# Substitutions in a minibinder against FliT

The starting design is a 91-residue minibinder that lays one long helix across the helices of FliT, a flagellar protein from Brevibacillus, with a strand alongside. All structures and binding changes here come from computational prediction, with nothing measured at the bench.

Target sequence: MAEKNQMENLENLENLENLFRQLLSISLEWEQAVLQDDADPDLWINILEKREQVIEQISGEMKAGTAVQEEWTKQYLEPVFELNRRLLPIMEEKKENLSDKMNQVQRSKTVNNQYLGYRAAAYGAFFDTKK

Starting binder: MSELTITFEARVLVDPDGPDPLGEILLRMMQRLVRFVADVLRWLLESNGRDDWEVVVEREVEDYEEPDPADPGGLRRVRRYRWTIRVRPRQ

Folding the sequences together gives this model.
Amino acid sequence: MAEKNQMENLENLENLENLFRQLLSISLEWEQAVLQDDADPDLWINILEKREQVIEQISGEMKAGTAVQEEWTKQYLEPVFELNRRLLPIMEEKKENLSDKMNQVQRSKTVNNQYLGYRAAAYGAFFDTKK
Amino acid sequence: MSELTITFEARVLVDPDGPDPLGEILLRMMQRLVRFVADVLRWLLESNGRDDWEVVVEREVEDYEEPDPADPGGLRRVRRYRWTIRVRPRQ
Repeated sequence: MAEKNQMENLENLENLENLFRQLLSISLEWEQAVLQDDADPDLWINILEKREQVIEQISGEMKAGTAVQEEWTKQYLEPVFELNRRLLPIMEEKKENLSDKMNQVQRSKTVNNQYLGYRAAAYGAFFDTKK
Repeated sequence: MSELTITFEARVLVDPDGPDPLGEILLRMMQRLVRFVADVLRWLLESNGRDDWEVVVEREVEDYEEPDPADPGGLRRVRRYRWTIRVRPRQ
């Protein structure tokens, strides 16, 4: 009946809008993870994988014919996009700090677990010679 | 109606320590978001009967060198990505 189809359409629209809300909520969760003092890249990736799943669900609903509302671009997509623009430089800086920390661990492993041939030339310049 | 343009950038360090798997993952996820936004916009145009409009995604890649803050006098190689989403009348 026409009334039943109208009720299903309203339920589908409400469900799809909830997915857009989740998209924004997950992006705000990602912001908190990026801004916390101790960088945790596994947490970053975990949250972004959840976001990918929501994007796939939204895409599936669109393919099934549920109508995206034009106002959702301003309510949900624009904030998500702006969060990504603002957070990327912050993540880049934190990623660089993690690389420096991982290089220090790698260097320590190299000294203990591998012969020192290629490193001896480098740090031999630090140790005093009669130069 | 005038053209709508959305632009954003990302940076990845190139070659200083070999592959950057975290950077590659983050870059891929950003590219997916850009594509998704473009797909939503295309859907909206199509469902409102605006087949006289199109959505185009352009990607620019630029490699350059900059001073390395960890090594004064040294340089590091950077790859900058720029995505532009354009909503415009069809030619």

Early in the binder's helix, Leu22 sits against FliT's Pro41, Trp44, Ile45 and Lys95. Midway, binder Phe36 meets a hydrophobic patch around FliT's Leu23, Ile55 and Ile58, and at the far end, binder Trp43 and Leu44 cover FliT's Val68. Each mutant is compared with the reference, meaning the best design so far.

## 1. Leucine 44 to alanine

Computed binding goes up. Leu44 touches FliT's Val68 and Glu70, whereas alanine keeps only Val68. The binder shifts, trading some hydrophobic contacts elsewhere, and its Arg11 gains a salt bridge to target Glu92. The smaller side chain may allow better seating. This mutant becomes the reference.

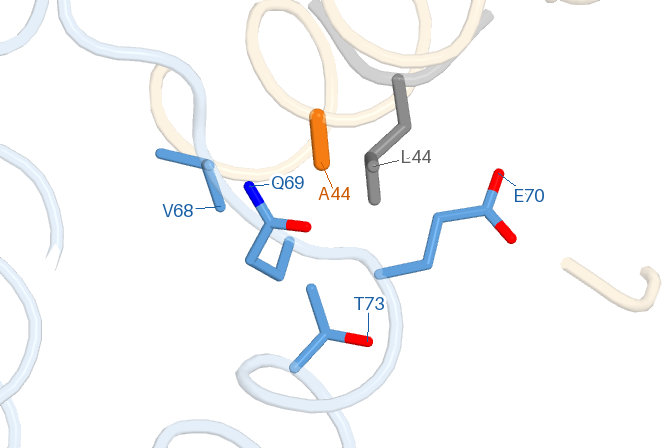
Leucine 44 to alanine near FliT's Val68 and Glu70, with the old side chain gray, the new one orange and target residues blue. Dashes in these pictures mark polar contacts in a single prediction; the discussion ignores those that don't recur across predictions.

## 2. Phenylalanine 8 to leucine

Predicted binding is much weaker. Phe8 rests on FliT's Phe81, and leucine additionally reaches target Arg85 and Leu88. However, the binder moves and its Arg11 loses bonds to target Glu92 and Lys95, which may outweigh the added packing. Phe8 stays.

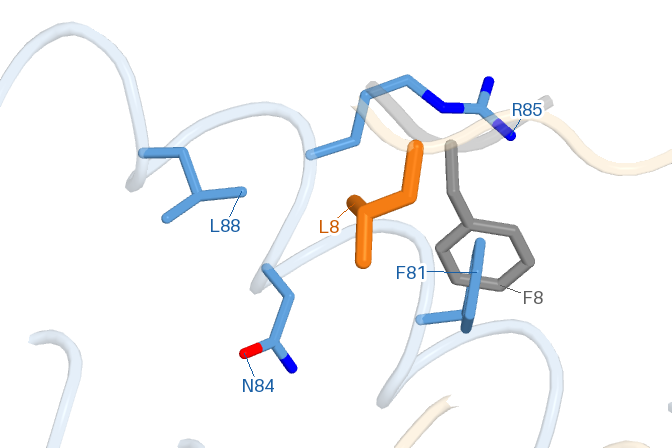
Phenylalanine 8 to leucine beside FliT's Phe81, Arg85 and Leu88.

## 3. Alanine 44 to methionine

This mutant scores below the reference. Methionine extends beyond alanine's partner, target Val68, to Glu70 and Thr73. Both leucine and methionine trail alanine, suggesting that hydrophobic bulk is unhelpful beside this acidic residue. Ala44 is kept.

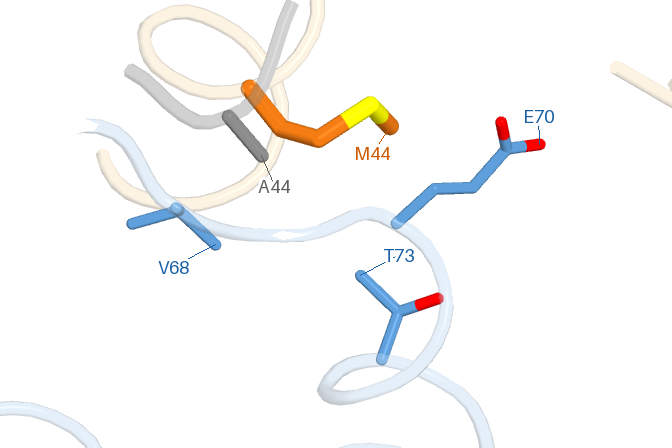
Alanine 44 to methionine with FliT's Val68, Glu70 and Thr73.

## 4. Arginine 11 to proline and asparagine 48 to alanine

The pair is predicted to impair binding. Proline lies against FliT's Leu88 and Glu92 but loses arginine's salt bridge to Glu92 and the backbone hydrogen bond to Lys95. Alanine gives up asparagine's hydrogen bond to the target's Val68 backbone and its contact with Glu70. The binder also shifts. This mutant alone cannot apportion the loss, and neither substitution is retained.

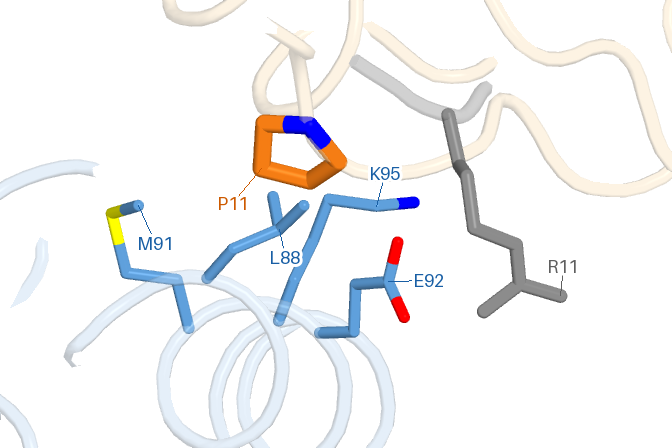
Arginine 11 to proline near FliT's Leu88, Glu92 and Lys95, with the old binder superimposed on the new pose.

## 5. Phenylalanine 36 to isoleucine

Computed binding drops sharply. Phe36 nestles among FliT's Leu23, Ile55 and Ile58, and with isoleucine the binder can no longer be placed reliably. A shorter, branched side chain probably cannot fill the ring's space, despite being hydrophobic. The reference stands.

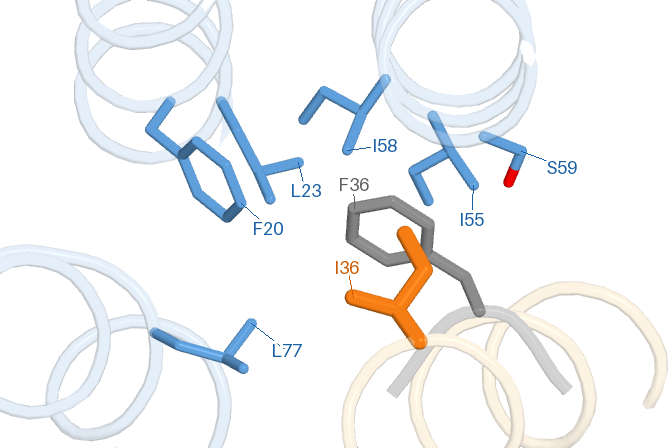
Phenylalanine 36 to isoleucine among FliT's Leu23, Ile55 and Ile58.

## 6. Glycine 18 to aspartate and tryptophan 43 to alanine

Predicted binding is stronger. Binder position 18, in a loop, makes no lasting target contact as either residue. Trp43 covers FliT's Met62, Gly65, Thr66 and Val68 and hydrogen bonds to the Thr66 backbone, while alanine retains only Val68. These losses do not explain the gain, and neither substitution can be credited separately. Both enter the reference.

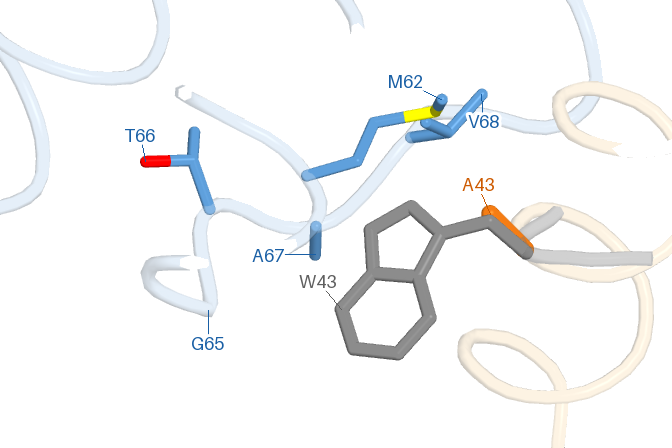
Tryptophan 43 to alanine beside FliT's Met62, Thr66 and Val68.

## 7. Phenylalanine 8 to leucine

On this reference, computed binding is essentially unchanged. Leucine only grazes FliT's Phe81, the ring that Phe8 leans on. The binder does not shift as it does in mutant 2, so the cost of this substitution appears to depend on the surrounding sequence. Phe8 remains.

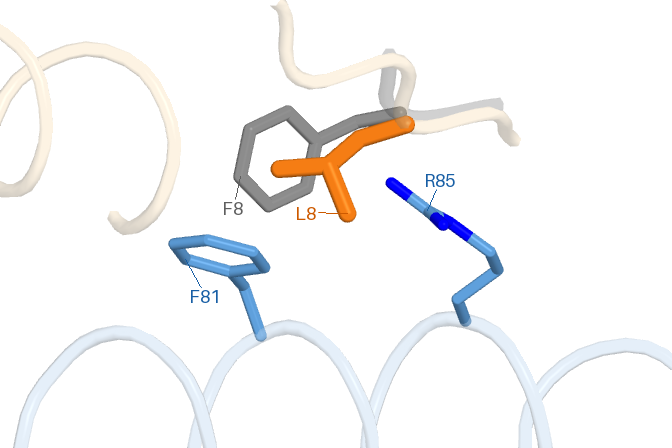
Phenylalanine 8 to leucine near FliT's Phe81 and Arg85.

## 8. Arginine 11 to proline

The mutant scores about level with the reference. The salt bridge to FliT's Glu92 disappears, but proline touches Leu88 as well as Glu92, and binder Val12 gains backbone hydrogen bonds to target Glu92 and Lys95. These may compensate for the lost charge pair. Arg11 is kept.

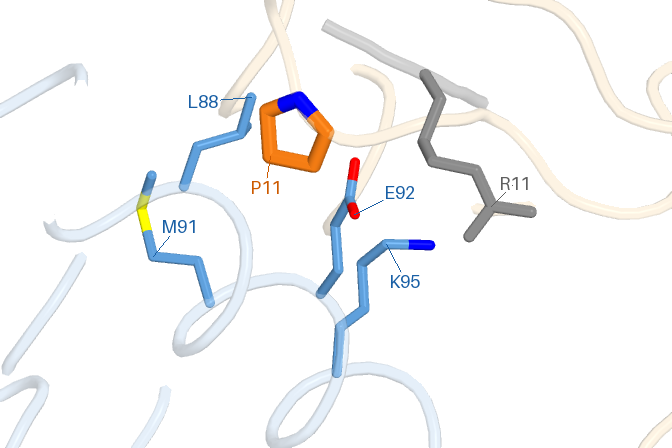
Arginine 11 to proline with FliT's Leu88, Glu92 and Lys95.

## 9. Valine 37 to leucine

Computed binding goes down. Both side chains contact FliT's Leu77, so the contacts offer no clear explanation, although leucine's shape may fit less comfortably. Val37 stays.

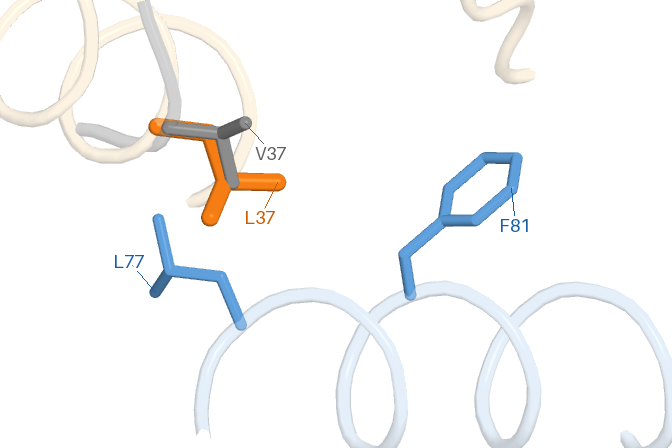
Valine 37 to leucine beside FliT's Leu77 and Phe81.

## 10. Isoleucine 6 to leucine

Predicted binding hardly moves. Either isomer offers a hydrophobic surface to FliT's Phe81, which seems indifferent to where the side chain branches. The reference keeps Ile6.

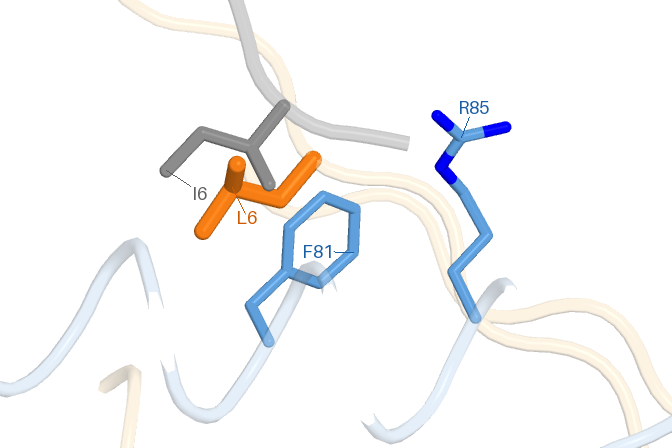
Isoleucine 6 to leucine near FliT's Phe81 and Arg85.

## 11. Leucine 22 to methionine

This substitution is predicted to improve binding. In the reference, Leu22 touches FliT's Trp44 and Lys95. Methionine keeps both and adds target Pro41, Ile45, Leu98, Ser99 and Met102, plus a backbone hydrogen bond to Ser99. Its longer, flexible, unbranched chain plausibly reaches further between the target helices. Met22 is carried forward.

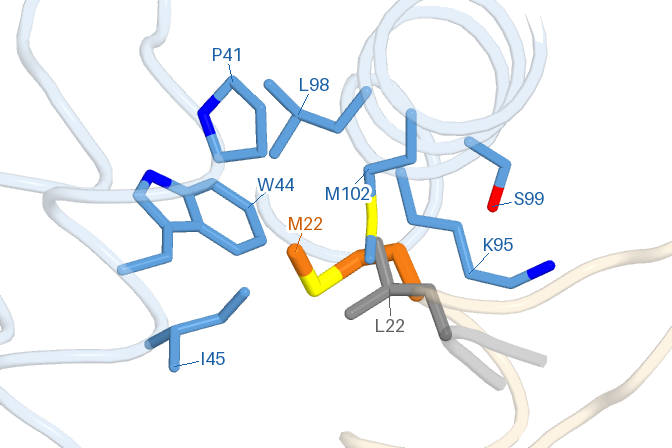
Leucine 22 to methionine among FliT's Trp44, Lys95, Leu98, Ser99 and Met102.

## 12. Isoleucine 25 to aspartate

Predicted binding is weaker. Ile25 makes a hydrophobic contact with FliT's Ile45 that aspartate all but loses. The binder shifts, and its Arg11 loses backbone hydrogen bonds to target Glu92 and Lys95. A short, charged side chain is probably a poor match for this nonpolar spot, and Ile25 stays.

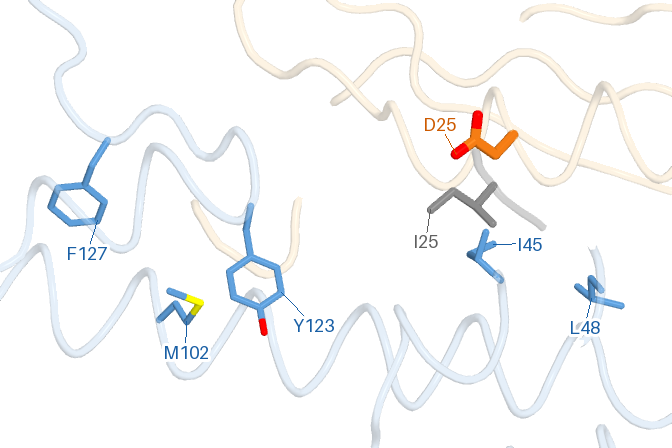
Isoleucine 25 to aspartate near FliT's Ile45 and Leu48.

## 13. Valine 37 to isoleucine

Computed binding holds steady. Isoleucine preserves valine's contact with FliT's Leu77 and adds Phe81. Since leucine scores lower in mutant 9, this site may prefer the beta branching that valine and isoleucine share. The reference is unchanged.

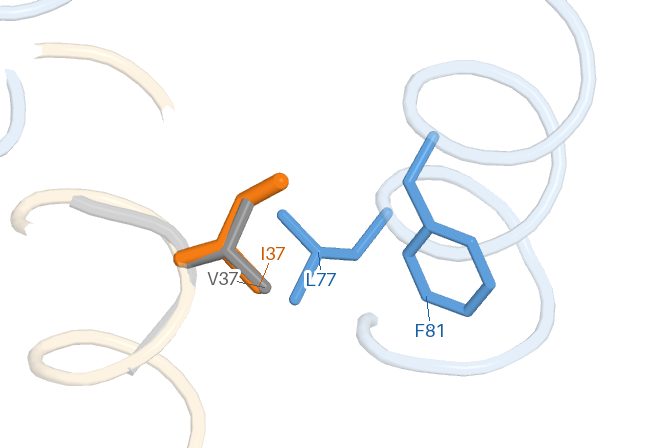
Valine 37 to isoleucine beside FliT's Leu77 and Phe81.

## 14. Arginine 35 to glutamate and phenylalanine 36 to asparagine

This mutant scores far below the reference. Arg35 has no stable target partner to lose, whereas Phe36 occupies FliT's hydrophobic patch, and with both replaced the binder's placement becomes uncertain. Given mutant 5, losing the ring is the likelier cause, though the charge reversal may contribute. Neither is adopted.

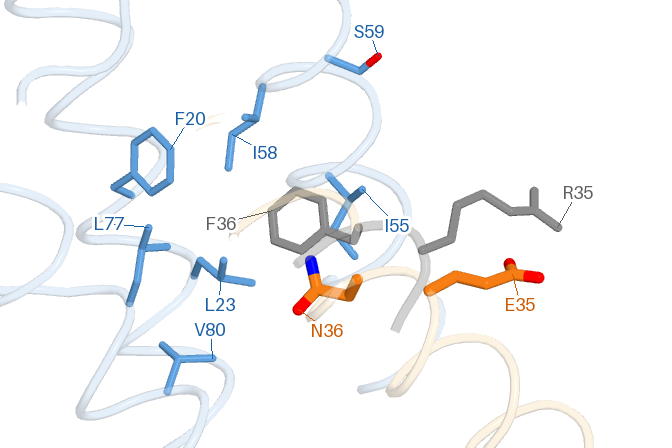
Arginine 35 to glutamate and phenylalanine 36 to asparagine, with FliT's Leu23, Ile55 and Ile58.

## 15. Methionine 29 to tyrosine

Predicted binding is about the same. Met29 lies on FliT's Leu48, and tyrosine also reaches Glu49 and Glu52. Extra contact with these charged target residues apparently adds little, so Met29 remains.

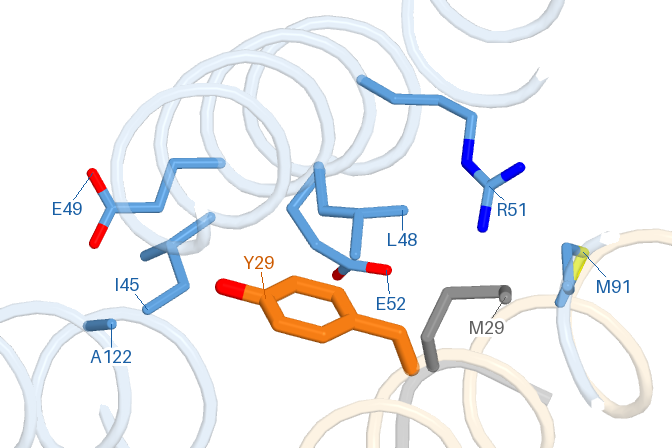
Methionine 29 to tyrosine against FliT's Leu48, Glu49 and Glu52.

## 16. Aspartate 20 to alanine

Computed binding falls steeply. Asp20 forms a salt bridge with FliT's Lys95 and a hydrogen bond with Ser99, and alanine's methyl group can supply neither. The binder shifts, its Pro19 and Pro21 losing contacts with target Asn103 and Ser99, respectively. The carboxylate seems to pin this loop in place, and it is retained.

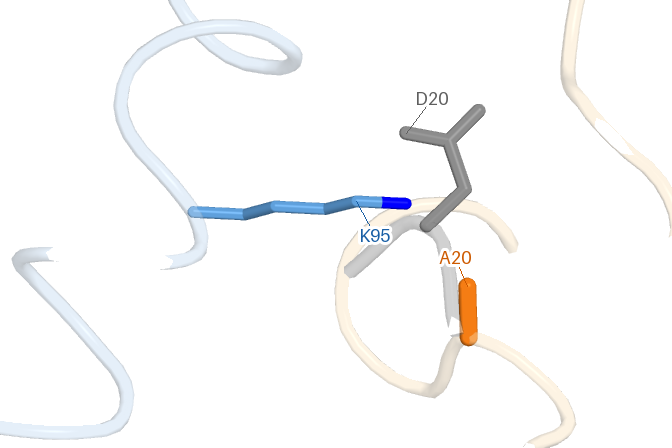
Aspartate 20 to alanine near FliT's Lys95, with the old binder superimposed on the new pose.

## 17. Phenylalanine 8 to valine and phenylalanine 36 to aspartate

Together these are predicted to impair binding severely. They remove the ring against FliT's Phe81 and the ring among its Leu23, Ile55 and Ile58, and no trustworthy binding arrangement emerges. Burying a charge in that patch is probably costly, but valine's share cannot be separated out. Both phenylalanines stay.

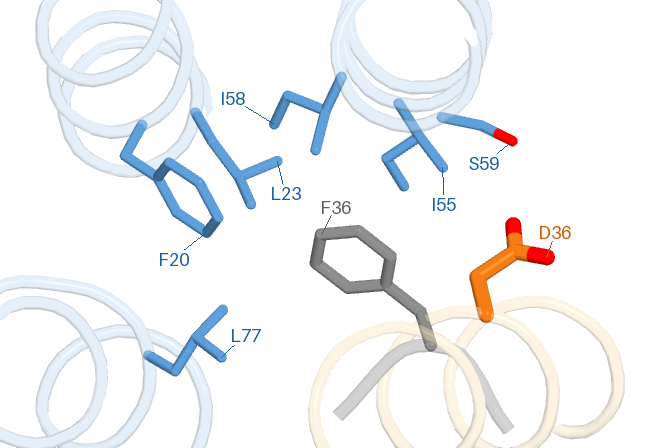
Phenylalanine 36 to aspartate among FliT's Leu23, Ile55 and Ile58.

## 18. Isoleucine 6 to leucine and asparagine 48 to alanine

The pair scores roughly even with the reference. Leucine maintains the contact with FliT's Phe81, while alanine loses most of asparagine's contact with Glu70. Since the leucine is also neutral in mutant 10, binder Asn48 looks dispensable in this background. Neither substitution is taken up.

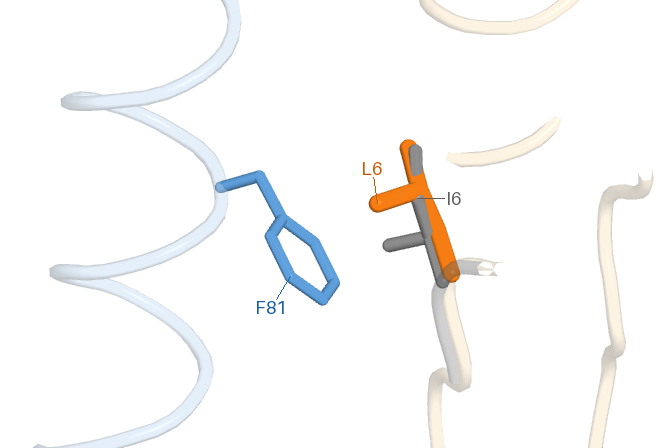
Isoleucine 6 to leucine beside FliT's Phe81.

## The best design and what FliT wants

Mutant 11 is the best overall, with predicted binding far stronger than the starting design's. It carries glycine 18 to aspartate, leucine 22 to methionine, tryptophan 43 to alanine and leucine 44 to alanine.

Final binder: MSELTITFEARVLVDPDDPDPMGEILLRMMQRLVRFVADVLRAALESNGRDDWEVVVEREVEDYEEPDPADPGGLRRVRRYRWTIRVRPRQ

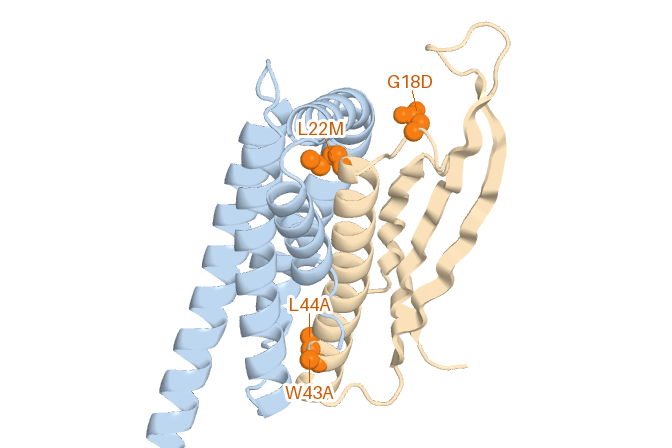
The final complex, with FliT pale blue, the binder pale orange and side chains that differ from the start as orange spheres.

The predictions favor a hydrophobic helix face anchored by phenylalanine at binder position 36, against FliT's Leu23, Ile55 and Ile58. Along that face they prefer flexible methionine at 22, a nonpolar residue at 25 and valine or isoleucine at 37. In the preceding loop, they strongly favor aspartate at 20, paired with FliT's Lys95 and Ser99.

Near FliT's Val68, small side chains score well: alanine at binder position 44, and also at 43, though that is tested only alongside Asp18. Binder positions 6 and 29 tolerate the alternatives tried, while results involving 8, 11 and 48 vary with context.

The changes to avoid, by these predictions, are removing the ring at binder position 36 or the carboxylate at 20, and placing aspartate at 25, leucine at 37 or a bulky hydrophobic residue at 44. Additional contacts alone do not reliably mean stronger computed binding.